User: What surface does this 85-residue minibinder cover on its target, bacterial 2-C-methyl-D-erythritol 2,4-cyclodiphosphate synthase?

Target: MVKTGIGYDVHPLAEGVTLIIGGVKIDSPRGSVGHSDGDVLFHAVVDALLGAANLGDIGQHFPSSDERWQGKESIHFLEHAAELIRKEGFEIDHIDSTVILEEPKLADIIPEMTYKISYTLQIEESAVSIKATTTDKMGFIGRGEGVGAVAVATISK

Starting binder: QNDPEERAVRATARAIVREFLGDMSLDAQERFLRRWKRRTERLLAAAENENAQGPAERRRQIRIIQLKAFLRFFDYALRYLAARR

Co-folded model of the target and the binder:
Amino acid sequence: MVKTGIGYDVHPLAEGVTLIIGGVKIDSPRGSVGHSDGDVLFHAVVDALLGAANLGDIGQHFPSSDERWQGKESIHFLEHAAELIRKEGFEIDHIDSTVILEEPKLADIIPEMTYKISYTLQIEESAVSIKATTTDKMGFIGRGEGVGAVAVATISK
Amino acid sequence: QNDPEERAVRATARAIVREFLGDMSLDAQERFLRRWKRRTERLLAAAENENAQGPAERRRQIRIIQLKAFLRFFDYALRYLAARR
Repeated sequence: MVKTGIGYDVHPLAEGVTLIIGGVKIDSPRGSVGHSDGDVLFHAVVDALLGAANLGDIGQHFPSSDERWQGKESIHFLEHAAELIRKEGFEIDHIDSTVILEEPKLADIIPEMTYKISYTLQIEESAVSIKATTTDKMGFIGRGEGVGAVAVATISK
Repeated sequence: QNDPEERAVRATARAIVREFLGDMSLDAQERFLRRWKRRTERLLAAAENENAQGPAERRRQIRIIQLKAFLRFFDYALRYLAARR
């Protein structure tokens, strides 16, 4: 039985905030504003995994009002999601994702993001695909005011 | 059919159009979605035309499933956008 889920996340960017995507700190004058470290890619992947298993969404499992998760790095959300998926008897087969960000370019960073996702989920690096795109200067992401990510997860049992 | 998974895809498509693209003109939203869809179609065609055996065949089938899920999402997003014109 093979199941898929789709997840997304979007955050505003602000001056002087650290930018973390895929668990990697990125040199940028602006970073993601959020309740956690603002990692849109990890959040999108968590949401996709939970959706694939019909376990709800990231906000149900990691609410900003819950003190356990306040100030926690998003890697902990990803670890917990993987645990939940496996407790349901699923294997995590593949993650396909896209980061939507105008600047900076992410191509040289993608291998480290791939390693961190694959290591955290305990799957092969070849099972993680990360792509990046801009909006060609269109909208708030194109103006450097936000960052987004979309992920699809495939699980099986 | 009233499939819960399909309802979730439709709801996600509406949310992404509103939250990622909502401050663009409708034409810019369509161009962005169609560009992303075309890239996905090329990847699907490549996966469908790949010759694979053993474990590589399973990985190819999973890629096809994921790319088809993305294409259903784009088709719904584009229909949702068209209804707003």

Reply: Its three helices cover a face of strands, plus an adjoining loop and helix. Every structure and outcome here is a computed prediction, not a laboratory measurement. Each round edits the running best, initially the starting binder.

User: Does M24L favour binding or disfavour it?

Reply: Disfavours it, the prediction says. In a binder loop, M24 rests against target T135, M138 and G139. Leucine loses T135, perhaps for lack of reach.

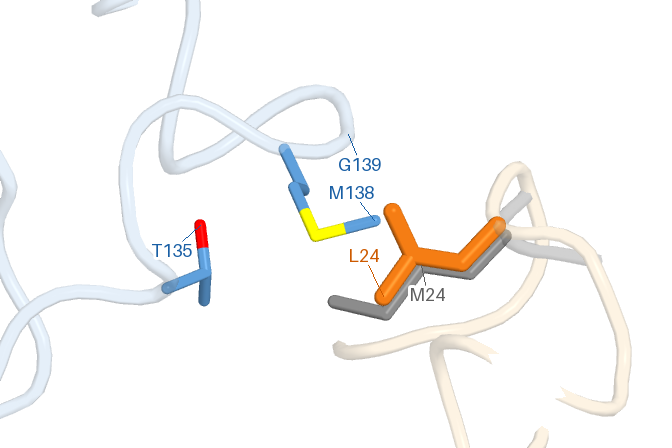
M24L beside target T135, M138 and G139, with the old side chain gray, the new orange and target residues blue. The close-ups each come from a single predicted structure, whose polar contacts are dashed; a bond that most other predictions lack is treated as absent in the text.

User: With M24V, would the binder hold on more firmly?

Reply: No, less firmly, as modelled. Valine keeps only target M138, again suggesting too short a side chain. Elsewhere, binder F32 gains target M138, while binder I16 loses target V150.

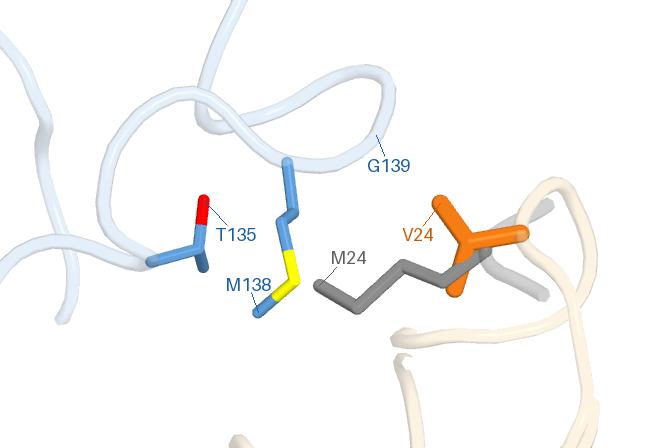
M24V beside target T135, M138 and G139.

User: Does binding get worse or better with R58N and Q66K?

Reply: Far worse, by prediction. In helix 3, N58 loses arginine's salt bridge to target D93 and hydrogen bond to S156. K66 trades hydrogen bonds with target H94, V152 and T154 for a salt bridge to D96. Either edit could be responsible.

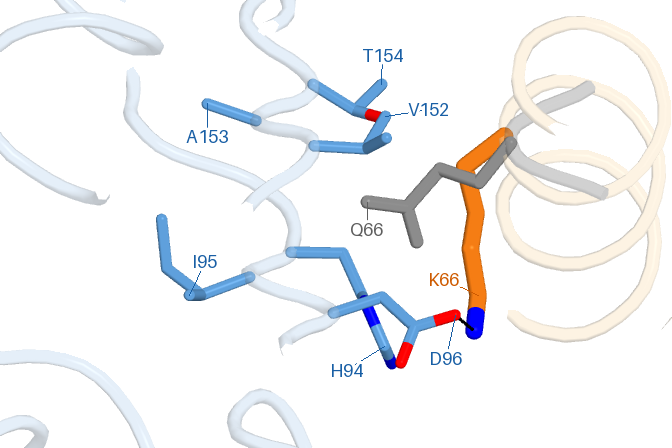
Q66K among target H94, D96, V152 and T154.

User: Should I prioritize M24K with W36M?

Reply: No, predicted binding falls sharply. Lysine loses target T135. In helix 2, methionine keeps target T98 and gains T133, but gives up I100 and V150, nonpolar surface that probably suits tryptophan's broad ring.

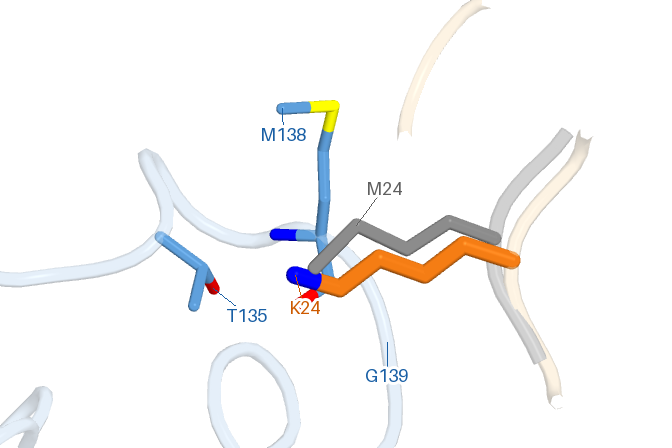
M24K beside target T135, M138 and G139.

User: With E19R and D23P, does the binder still hold on as well?

Reply: No, its predicted hold is far weaker. In helix 1, R19 loses glutamate's hydrogen bond to target Y8. In the loop, P23 touches target F140 but lacks aspartate's hydrogen bond to that backbone and salt bridge to R143.

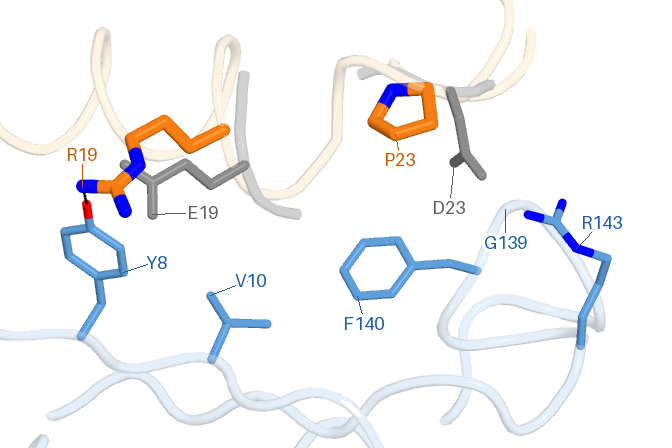
D23P and E19R near target Y8, F140 and R143.

User: Do M24Y and W36Y together favour binding or disfavour it?

Reply: They strongly disfavour it in the prediction. The original residues cover the target's loop and strands, but this variant cannot be placed reliably, so no new contacts explain the result.

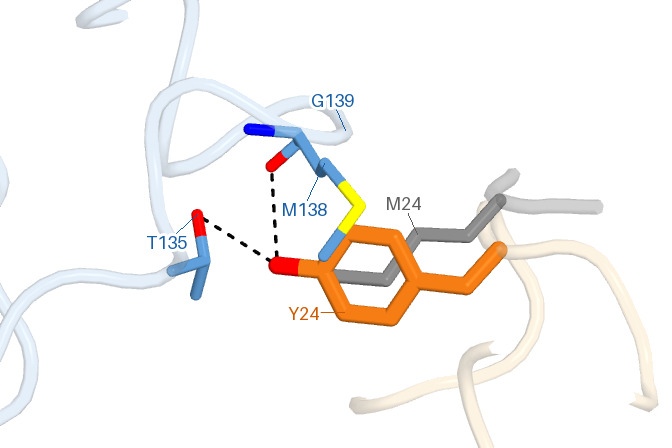
M24Y with target T135, M138 and G139.

User: Would D23Y give a firmer grip?

Reply: No, a much looser one is expected. Like proline, tyrosine lies against target F140 without the backbone hydrogen bond or the R143 salt bridge. This lone edit suggests that packing cannot replace a small, negatively charged group here.

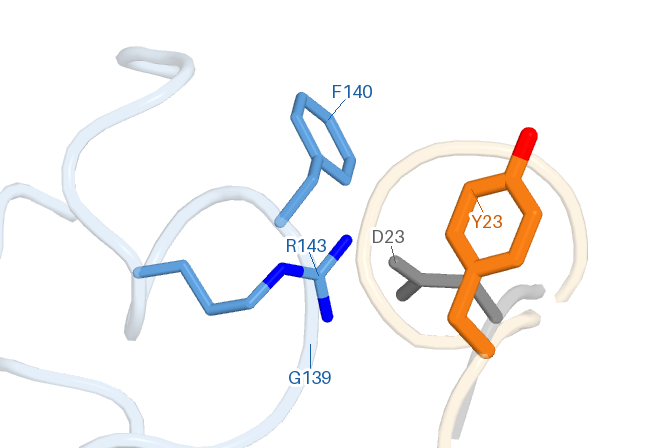
D23Y beside target G139, F140 and R143.

User: Is binding worse or better with E5V and W36V?

Reply: Far worse, as computed. In helix 1, V5 cannot make glutamate's hydrogen bond to target T4, while V36 loses target T98, I100 and V150. The polar and nonpolar losses come together, so their costs cannot be separated.

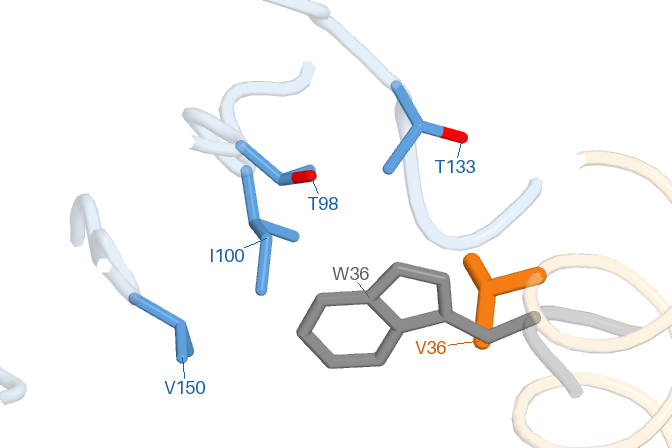
W36V with target T98, I100 and V150.

User: Does E19F with I62H deserve priority?

Reply: No, expected binding falls. F19 gives up the hydrogen bond and packing with target Y8, merely grazing F140. In helix 3, the more polar H62 keeps target D93 but loses H94 and T154. Either loss may matter.

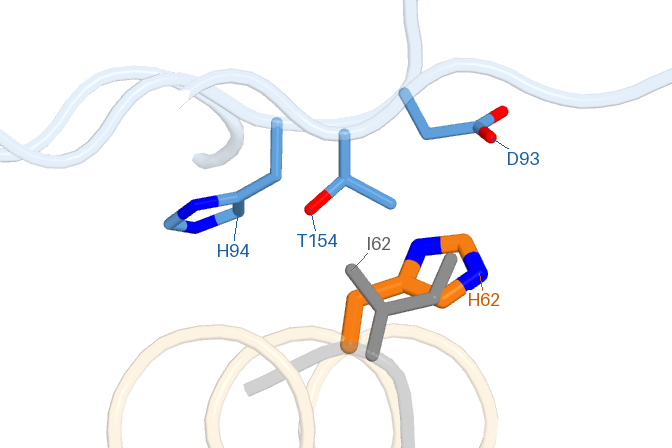
I62H beside target D93, H94 and T154.

User: Does the I16V variant hold on as well as the running best?

Reply: Yes, and far better in the prediction, so it becomes the running best. This helix 1 residue keeps target Y8 and loses V150. Removing one carbon might ease crowding, but the contacts alone do not explain the gain.

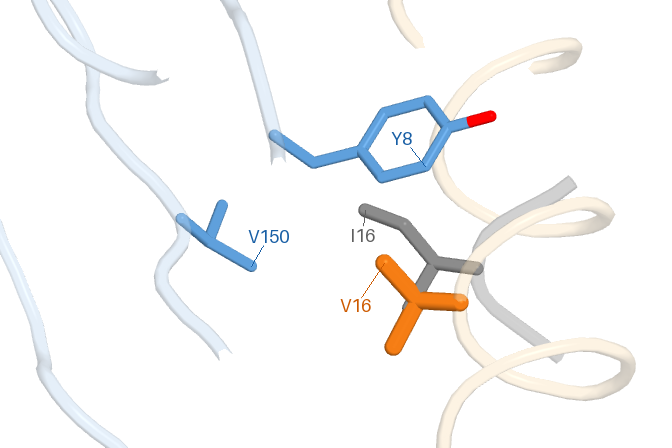
I16V beside target Y8 and V150.

User: Does adding F20W and F32L favour binding or disfavour it?

Reply: It heavily disfavours modelled binding. In helix 1, W20 loses target D9 and I141; in helix 2, L32 loses target I100 and T133. Binder V16 and E19 also leave target Y8, though some contacts form elsewhere. Tryptophan may be too bulky, leucine too small, or both.

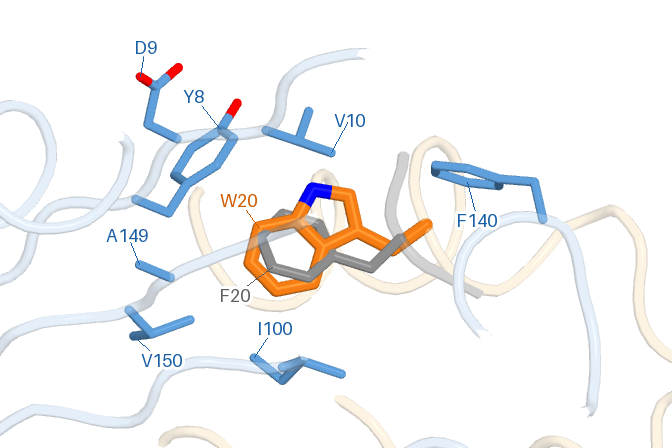
F20W among target Y8, V10, I100 and V150.

User: Would the binder hold more firmly with D3S?

Reply: No, about as firmly as before, by prediction. Neither residue at this loop position makes lasting contact with the target, which may be why. The edit is not kept.

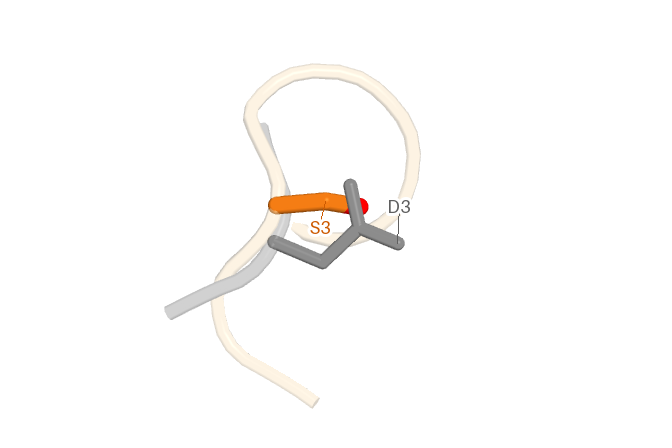
D3S, with no target residue close enough to draw.

User: Do Q66T and A69V make binding worse or better?

Reply: Better, as predicted, and both join I16V in the running best. In helix 3, T66 keeps a hydrogen bond to target T154 but loses the one to H94. Where A69 only brushes target V152, valine settles against it and T4. Binder I62 and I65 also gain target V2. Fuller packing may help, though neither edit is tested alone.

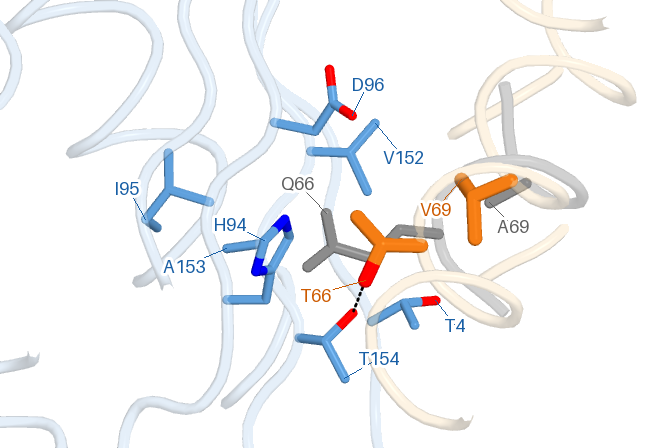
Q66T and A69V near target T4, H94, V152 and T154.

User: Should I prioritize F70S?

Reply: There is no particular reason to; predicted binding is about unchanged, and F70 stays. Its ring, on helix 3, covers target D96, V150 and V152, whereas serine only skims D96 and V152. The contacts do not explain why this costs so little.

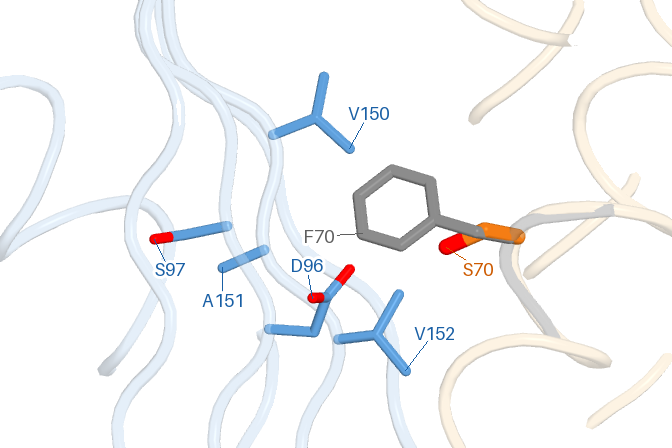
F70S beside target D96, V150 and V152.

User: Does the F20M variant still hold on as well?

Reply: Yes, about as well, as modelled, and the edit is not carried forward. Methionine keeps target Y8, I100 and I141 while losing D9, V10 and G148 through V150. A flexible nonpolar chain may preserve the packing that matters.

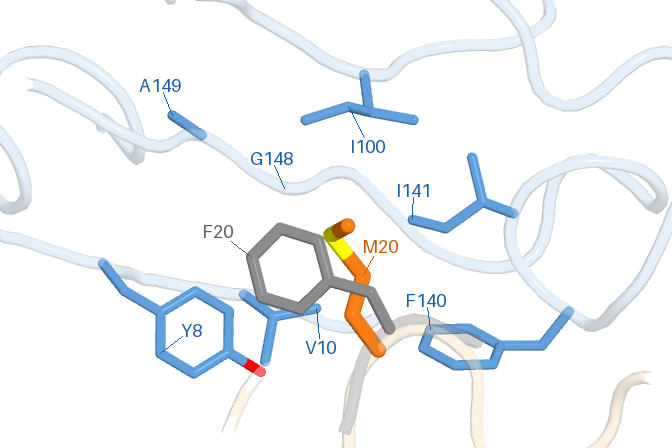
F20M among target Y8, V10, I100 and I141.

User: Which design is best overall?

Reply: The one carrying I16V, Q66T and A69V, predicted to bind far better than the start, with a confidently modelled interface.

Final binder: QNDPEERAVRATARAVVREFLGDMSLDAQERFLRRWKRRTERLLAAAENENAQGPAERRRQIRIITLKVFLRFFDYALRYLAARR

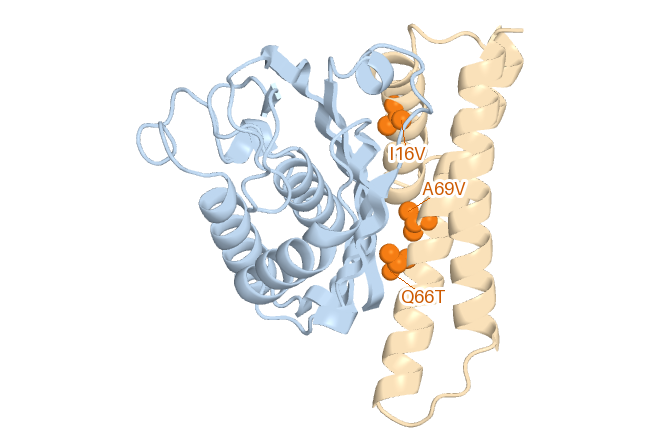
The final complex, target pale blue and binder pale orange, with I16V, Q66T and A69V as orange spheres.

User: What does this target want from a binder?

Reply: The predictions favor nonpolar cover over the target's strands: valine rather than isoleucine at binder position 16 against target Y8, phenylalanine or methionine at binder 20, and binder T66 with V69 over target V152. By the target's loop and helix, they favor binder D23 pairing with target R143, and binder M24 reaching target T135.

Binder W36, F32 and I62 for packing, and E5, E19 and R58 for polar bonds, look worth keeping, though that evidence comes only from paired edits. Binder positions 3 and 70 tolerate serine. The predictions argue against shortening M24, trading D23's charge for packing and, less certainly, shrinking W36 or enlarging F20.